Fitting a minibinder to a TM2 domain-containing protein

The surface this binder covers is mostly helical and oily. It belongs to a TM2 domain-containing protein from unclassified Alistipes, and it combines a stretch of leucine, isoleucine and valine with several aromatic rings and an aspartate in an adjoining loop.

Target sequence: MFLACNADKFEPAALVSIKEQLERMSDDQIVALASVNYTDPTLILVIAILLGWERLFLNDIALGILKILTCYGFGIWWLIDIFTATGRAKQYNYRRFQSTAAMLR

Starting binder, 92 residues long: FALYLIAFNAAHLRFRVRLGRRFVRALGMSRSRRRFLKRLARIHLRISRRISRFHLRFLRRHGGSHEEVDEVEEEVEEIFDEVEEEIDELAP

A model of the two together, with the target as the first chain:
């Protein structure tokens, strides 16, 4: 159920780890993990294209601010970030899952 | 050299907004997401206008050619007006 709703928000390798962890958890813990709002990688991609602010939404504040202050690296940094945005969003989602799981322990 | 950076920033913003709108349309994003993106883009445009105006006023007071500053100011404001129209089209 959790995986069916959120599979597109995580890397495939991470899904294996998440499944194994969920098998060890109570229903209350699974509900708590499901209540976390995971970032939509598609929305992050659009924010990266439209604004270049996606790093701020992925809690990468220092590099996000530096990117903006350097004029998006004269466009080169912005372009690179477009191609990496969805992967970074999925990595961010996994970190939130792991952080929440650790808190439930 | 400073004038070229100001013009570059405006053109880059325009390019980002144009490309982003095309992706929003192609992906068929929900109305609530389009409104969220529109609001963020308006904030970004507003900040960009203020920064551009500040730098142009500074260059006019302490720089060389008022004519060059005026030319860049006109170009940049036209670009920002175009960007504002594109932003409004994100969620009409």
């Amino acid at each position: 159920m959790f995986l069916a709703c959120n599979a597109d928000k995580f890397e495939p390798a991470a899904l294996v780890s998440i499944k194994e962890q969920l098998e060890r958890m109570s229903d209350d813990q699974i509900v708590a993990l499901a209540s976390v709002n995971y970032t939509d990688p598609t929305l992050i991609l659009v924010i990266a294209i439209l604004l270049g602010w996606e790093r701020l939404f992925l809690n990468d504040i220092a590099l996000g601010i530096l990117k903006i202050l350097t004029c998006y690296g004269f466009g080169i940094w912005w372009l690179i970030d477009i191609f990496t945005a969805t992967g970074r969003a999925k990595q961010y989602n996994y970190r939130r899952f792991q952080s929440t799981a650790a808190m439930l322990r | 050299f400073a004038l070229y950076l100001i013009a570059f920033n405006a053109a880059h913003l325009r390019f980002r907004v144009r490309l982003g709108r095309r992706f929003v349309r192609a992906l068929g994003m929900s109305r609530s997401r389009r409104r969220f993106l529109k609001r963020l883009a308006r904030i970004h445009l507003r900040i960009s206008r203020r920064i551009s105006r500040f730098h142009l006023r500074f260059l006019r007071r302490h720089g060389g050619s008022h004519e060059e500053v005026d030319e860049v100011e006109e170009e940049v404001e036209e670009i920002f007006d175009e960007v504002e129209e594109e932003i409004d089209e994100l969620a009409p």

Every structure and outcome here is a prediction, with no binding measurement behind it.

The binder's first helix meets the target's Tyr72, Phe74 and Trp78 and continues past its Ile49 and Thr42. The second helix lies along the target from Asp40 to Phe57, and the third touches the target's Leu50. All mutations are in the binder, and each mutant is built from and compared with the best design so far, the incumbent.

The first mutant, F15W+F23N+L40I+A41L, is predicted to diminish binding. In the starting binder, Phe15 rests on the target's Trp78, Phe23 on its Ile49, and Leu40 on its Leu51, Trp53 and Phe57, while Ala41 grazes its Leu50 and Leu51. The mutant cannot be placed reliably on the target. Polar asparagine may be a poor partner for Ile49, and the other changes may crowd the fit. The starting design stays.

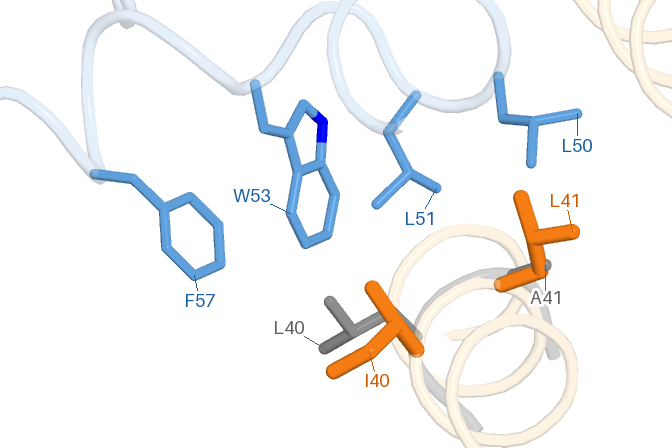
L40I and A41L beside the target's Leu50, Leu51, Trp53 and Phe57, with old side chains gray, new ones orange and target residues blue. Only one of the repeated predictions is pictured each time, with dashes for its possible hydrogen bonds; only those that persist from model to model count as bonds in the text.

With R22A+D88E, predicted binding is essentially unchanged. Binder positions 22 and 88, in the first and third helices, make no lasting contact with the target before or after, which may be why removing one charge and lengthening another side chain matters so little. Neither mutation is kept.

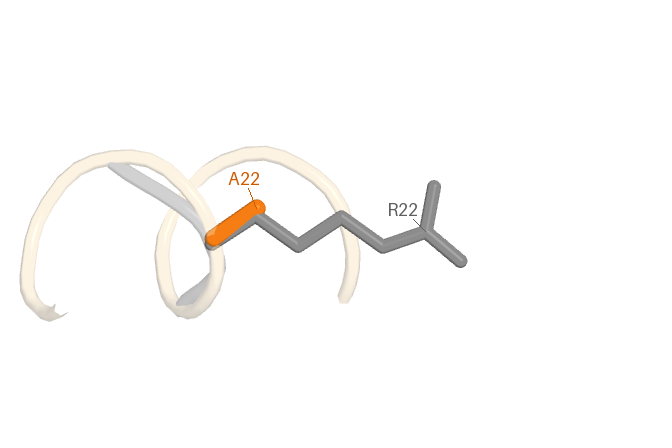
R22A, with no target residue near enough to draw.

L40V+L90A reduces predicted binding and is dropped. Both mutations shorten binder leucines at the interface: Leu40 against the target's Leu51, Trp53 and Phe57, and Leu90 against its Leu50. The new complex is too uncertain to read, but the smaller side chains plausibly leave oily surface uncovered.

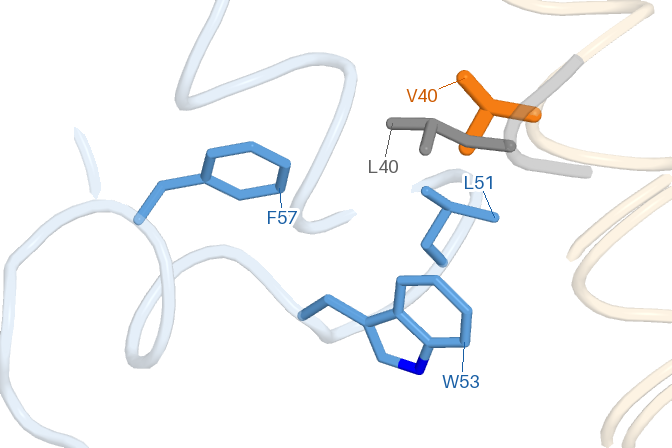
L40V with the target's Leu51, Trp53 and Phe57.

N9H+L90I leaves predicted binding about where it was. In the incumbent, Asn9 lies against the target's Cys71 and Leu90 against its Leu50. Isoleucine preserves leucine's size and oiliness, though without a dependable model of this complex, it is unclear whether either contact survives. The incumbent remains.

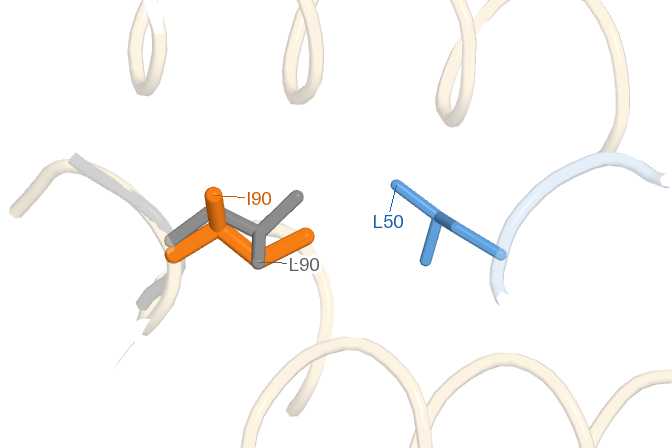
L90I next to the target's Leu50.

For H12R+V17F, predicted binding is reduced, and the pair is discarded. The binder's His12 sits against the target's Tyr72 and Trp78, and its Val17 against the target's Leu50. No trustworthy arrangement emerges for the mutant. A long, charged arginine may fit those rings less well than a compact histidine, or phenylalanine may be too large for the valine's place.

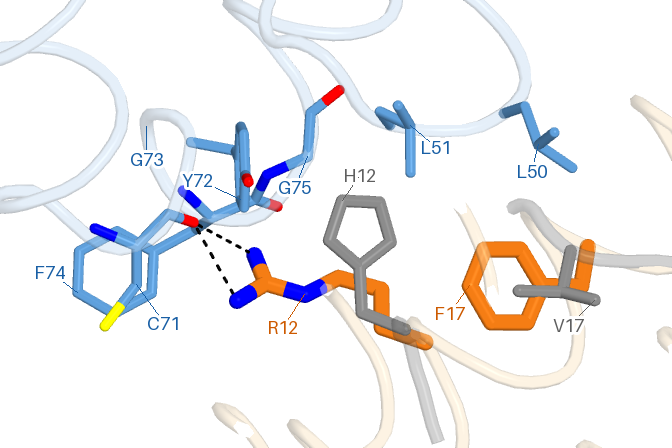
H12R and V17F with target residues including Leu50, Leu51, Tyr72 and Phe74.

Y4A+N9H+H44N+I47M is predicted to boost binding and becomes the incumbent. The binder's new His9 keeps the contact with the target's Cys71, and Asn44, like the histidine before it, meets the target's Leu51 and Trp53. Binder positions 4 and 47 have no stable target contact in either form. Elsewhere, the binder's Phe8 now reaches the target's Cys71 and His12 reaches its Gly75, while Leu40 lets go of its Phe57. A closer fit of the first helix to that target loop may explain the gain, but no single mutation can be credited.

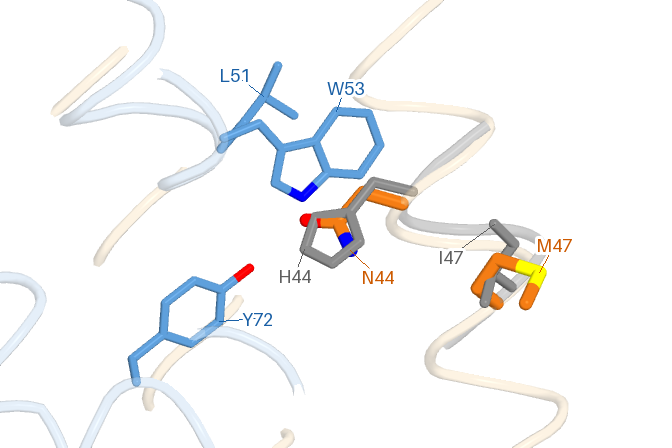
H44N and I47M near the target's Leu51, Trp53 and Tyr72.

I6V+G64E improves predicted binding, and both mutations carry forward. One trims a side chain in the binder's first helix, and the other puts a negative charge in a binder loop. Neither position holds on to the target before or after, so the contacts do not explain the improvement.

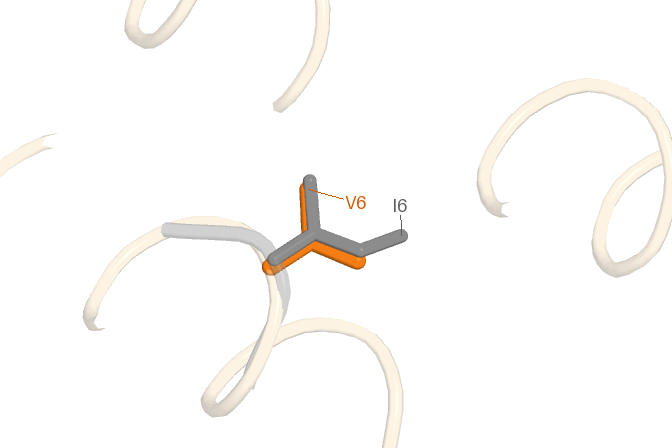
I6V, with no target residue within drawing distance.

H12Y+I43L is predicted to diminish binding and is not kept. The binder's Tyr12 meets the target's Tyr72, Gly75 and Trp78 just as histidine does, and binder position 43 stays on the target's Trp53. The losses come elsewhere: the binder's Leu5, His9 and Leu90 part from the target's Phe74, Cys71 and Leu50, respectively. Perhaps the larger ring or the reshaped aliphatic side chain nudges the whole binder out of position.

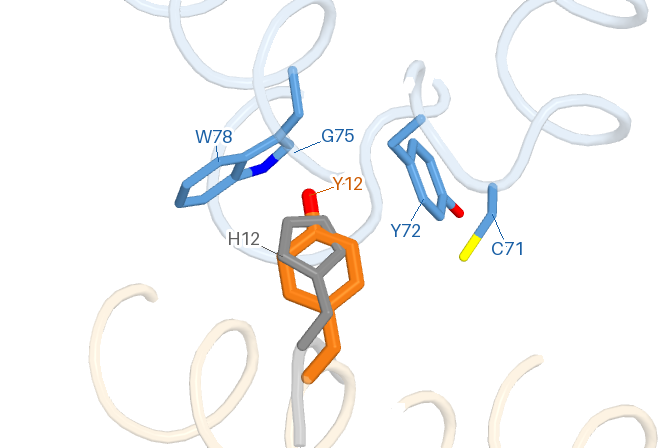
H12Y among the target's Cys71, Tyr72, Gly75 and Trp78.

With L40Y+N44T, predicted binding falls, so the incumbent stands. The binder's Leu40 and Asn44, a turn apart on the second helix, share the target's Leu51 and Trp53. The mutant's placement is uncertain. Tyrosine adds bulk and threonine branches close to the backbone, and either could disturb this shared site.

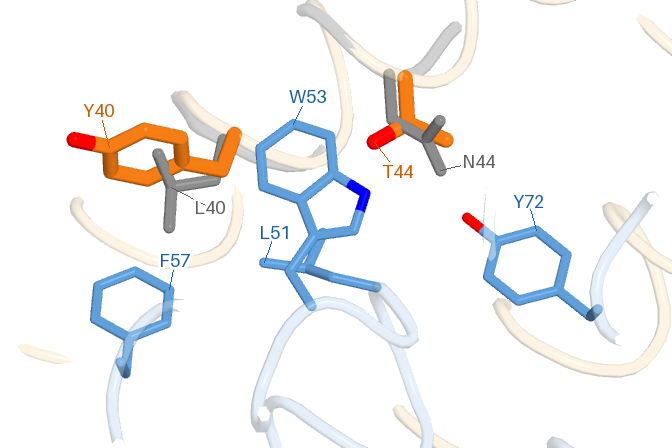
L40Y and N44T with the target's Leu51, Trp53, Phe57 and Tyr72.

R21F+L27H reduces predicted binding and is set aside. In the binder's first helix, Arg21 brushes the target's Leu50 and Leu27 leans on its Thr42, and neither replacement keeps a firm contact. The binder's Met29 also leaves the target's Leu43, and Leu90 leaves its Leu50. In exchange, the binder's Arg16 hydrogen bonds to the backbone of that Leu50, and Phe23 spreads onto the target's Leu45 and Val46. These gains apparently fail to repay the lost packing.

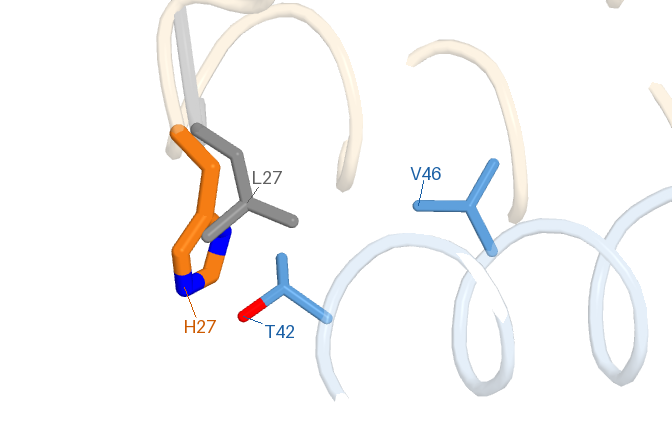
L27H beside the target's Thr42 and Val46.

F1G+L90I is predicted to boost binding by a large margin, making this mutant the incumbent. The binder's first residue has no settled contact as phenylalanine or glycine, and Ile90 covers the target's Leu50 as leucine did. The binder's Leu37 regains contacts with the target's Leu43 and Val46 that it had in the starting design. Better seating on this oily stretch may contribute, but the contacts explain little of so large a gain. L90I was also part of a neutral pair earlier, so it cannot simply be given the credit.

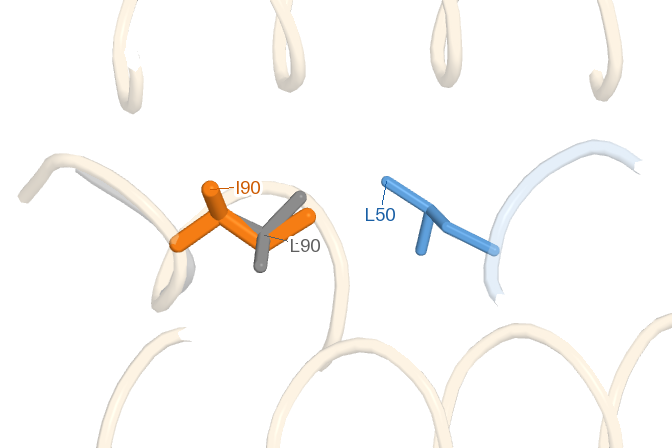
L90I and the target's Leu50.

For L5D+F15I+L37I+L40M, predicted binding is reduced, and nothing is retained. The binder's Leu5 and Phe15 lie against the target's Phe74 and Trp78, whereas Asp5 and Ile15 only skim them. Its Ile37 and Met40 keep their predecessors' partners, but its Val17 and Ile90 lose the target's Leu50 as Arg16 moves onto it. A charged aspartate and a smaller isoleucine probably cover aromatic rings poorly, though the four effects cannot be separated.

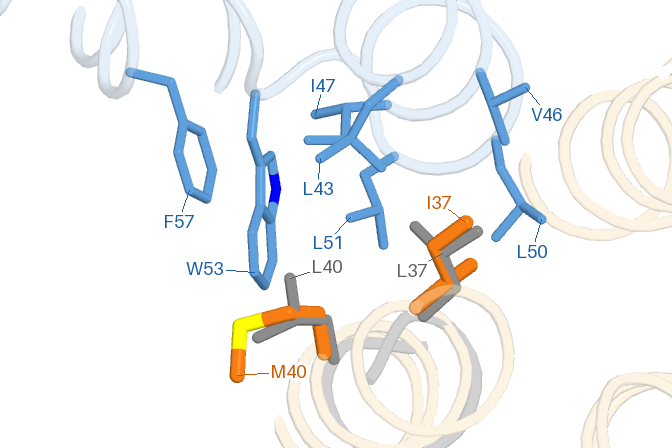
L37I and L40M with target residues including Leu43, Val46, Leu50, Leu51 and Trp53.

L13N+F15M makes no real difference to predicted binding and is not adopted. Binder position 13 has no regular target partner either way, and Met15 takes over phenylalanine's contact with the target's Trp78. Long, flexible and nonpolar, methionine seems able to stand in for a ring here.

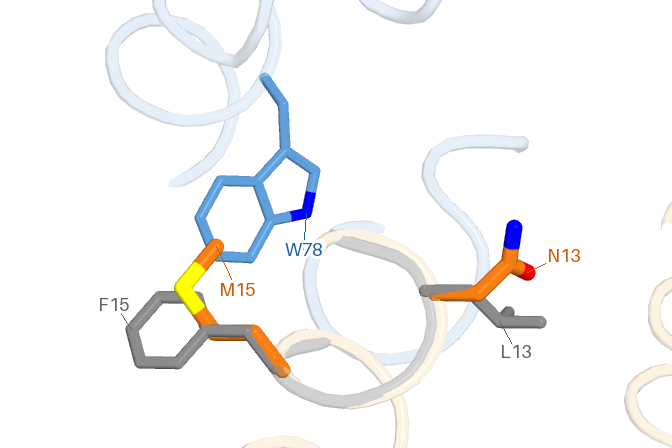
F15M and L13N with the target's Trp78.

F36T+L37K is predicted to diminish binding sharply and is rejected. On the incumbent's second helix, Phe36 meets the target's Phe57, and Leu37 nestles among its Leu43, Val46 and Leu50. The mutant has no reliable bound structure. Burying lysine's charge among oily side chains would be costly, and threonine offers much less surface than phenylalanine, so both are plausible causes.

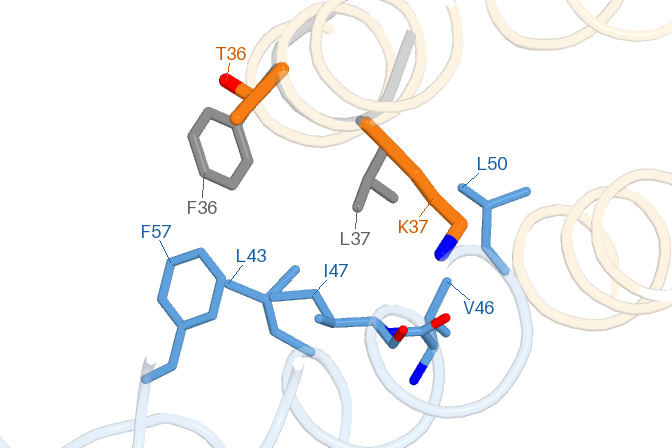
L37K and F36T, overlaid on the earlier design's pose, with the target's Leu43, Val46, Leu50 and Phe57.

With F15M+S65P, predicted binding holds about level, and the incumbent is unchanged. The binder's Met15 again rests on the target's Trp78, while position 65, in a binder loop, has no persistent contact as serine or proline. This supports the idea that position 15 can do without an aromatic ring.

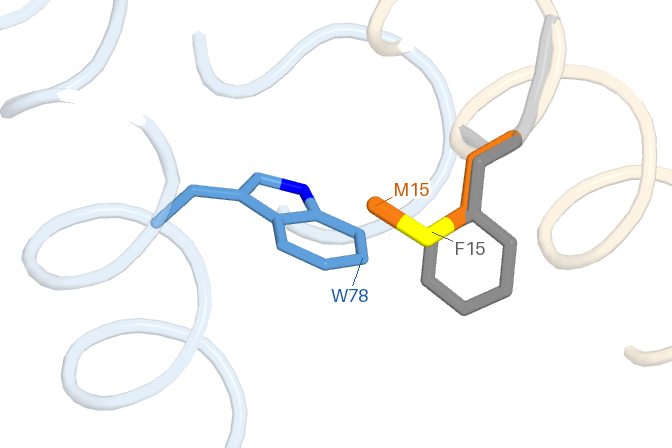
F15M beside the target's Trp78.

R33Y+I90L leaves predicted binding much the same and is not carried forward. The binder's Arg33 forms a salt bridge with the target's Asp40 and lies against its Leu43. Tyrosine touches both and replaces the salt bridge with a hydrogen bond, suggesting that a neutral donor can serve this aspartate. The binder's restored Leu90 still covers the target's Leu50.

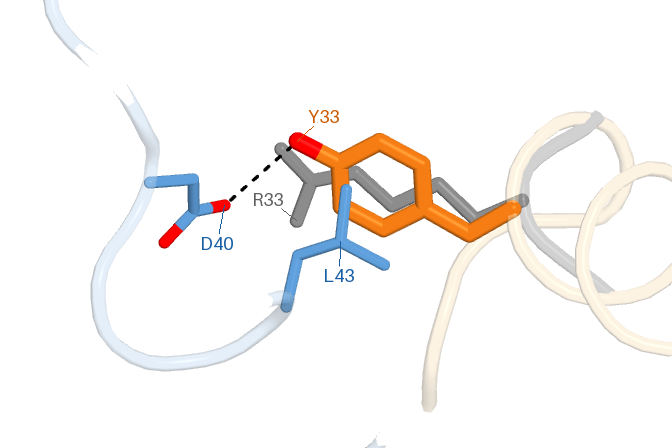
R33Y with the target's Asp40 and Leu43.

Under R33L+I43W, predicted binding is reduced, so the pair is dropped. The binder's Leu33 keeps the contact with the target's Leu43 but offers nothing to its Asp40. Binder position 43 goes from grazing the target's Trp53 to resting on it, while the binder's Leu37 loses the target's Val46. Set beside the tyrosine result, this suggests that the aspartate needs a polar partner, although the bulky tryptophan may share the blame.

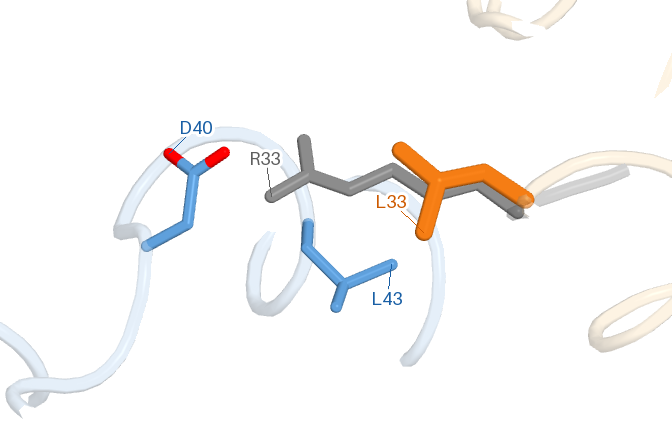
R33L with the target's Asp40 and Leu43.

L40W+N44F is predicted to diminish binding greatly and is discarded. The binder's Leu40 touches the target's Leu51 and Trp53, but Trp40 keeps only Trp53. The binder's Phe44 holds asparagine's contacts with both and adds the target's Tyr72. The contacts alone hardly account for such a drop, though large rings a turn apart may be more than this site can comfortably hold.

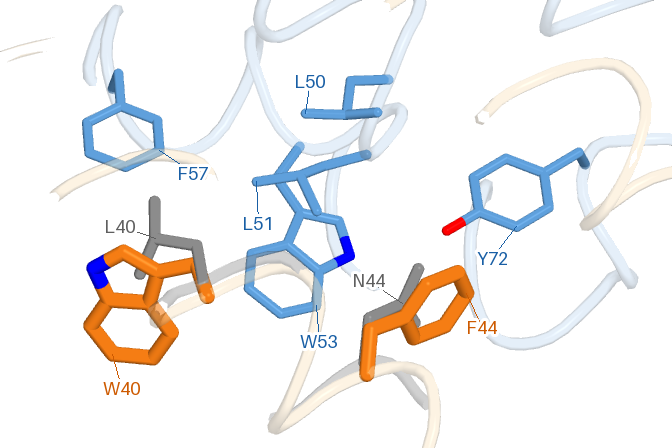
N44F and L40W among the target's Leu50, Leu51, Trp53, Phe57 and Tyr72.

With R16I+N44I, predicted binding is strongly reduced, and the incumbent stays. The binder's Arg16 lies against the target's Tyr72 and Trp78, and Asn44 against its Leu51 and Trp53. Where the mutant sits is unclear. Isoleucine lacks the reach and flat, charged tip that suit arginine to aromatic rings, and its branching may fit badly at position 44, as threonine's may have.

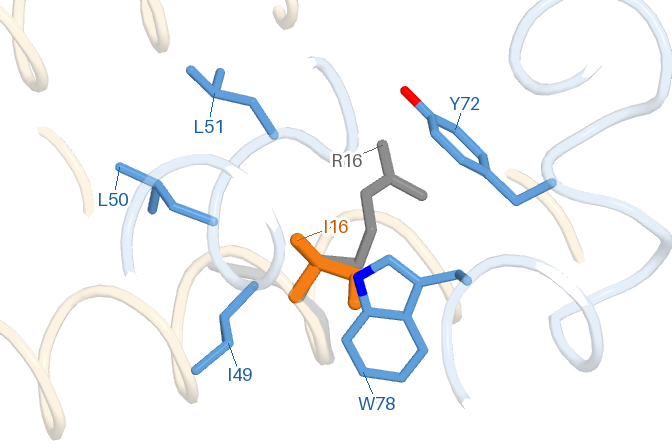
R16I, overlaid on the earlier design's pose, with target residues including Leu50, Tyr72 and Trp78.

The best design overall carries F1G+Y4A+I6V+N9H+H44N+I47M+G64E+L90I. Its interface is modelled with confidence, and its predicted binding is greatly improved over the start.

Final sequence: GALALVAFHAAHLRFRVRLGRRFVRALGMSRSRRRFLKRLARINLRMSRRISRFHLRFLRRHGESHEEVDEVEEEVEEIFDEVEEEIDEIAP

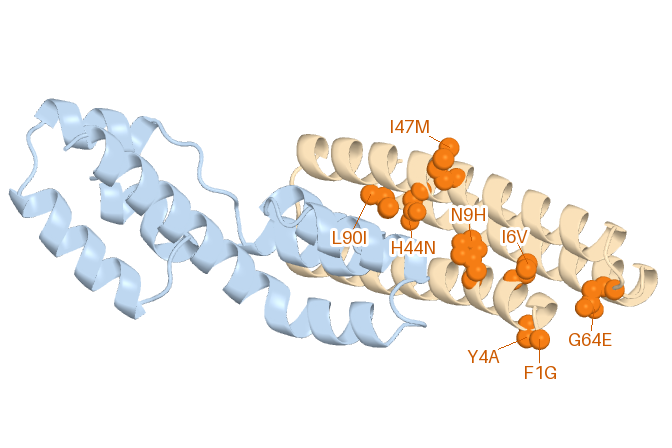
The final complex, with the target pale blue, the binder pale orange and side chains that differ from the start as orange spheres.

The predictions favor a binder that covers this target with closely fitting, mostly nonpolar side chains. On the first helix, Leu5, Phe8 and His9 cover the target's Cys71 and Phe74, while His12 and Arg16 meet its Tyr72 and Trp78. Binder position 15 accepts phenylalanine or methionine against that tryptophan. The binder's Val17, Leu19, Phe23, Leu27, Met29 and Leu37, with isoleucine or leucine at 90, cover the target helix from Thr42 to Leu50. On the second helix, the favored choices are Phe36 for the target's Phe57, Leu40 and a compact Asn44 for its Leu51 and Trp53, and arginine or tyrosine at 33 for its Asp40.

The warnings are less certain, because the mutations came in groups. Every mutant that replaces the binder's Leu40 has reduced predicted binding, as does every one that replaces its His12 or Asn44. The predictions also weigh against putting charge at oily binder positions such as 5 and 37, and against trading Arg16 or Arg33 for a plain hydrocarbon. Even on this greasy surface, they favor keeping those polar side chains and matching the target's shape over simply adding hydrophobic bulk.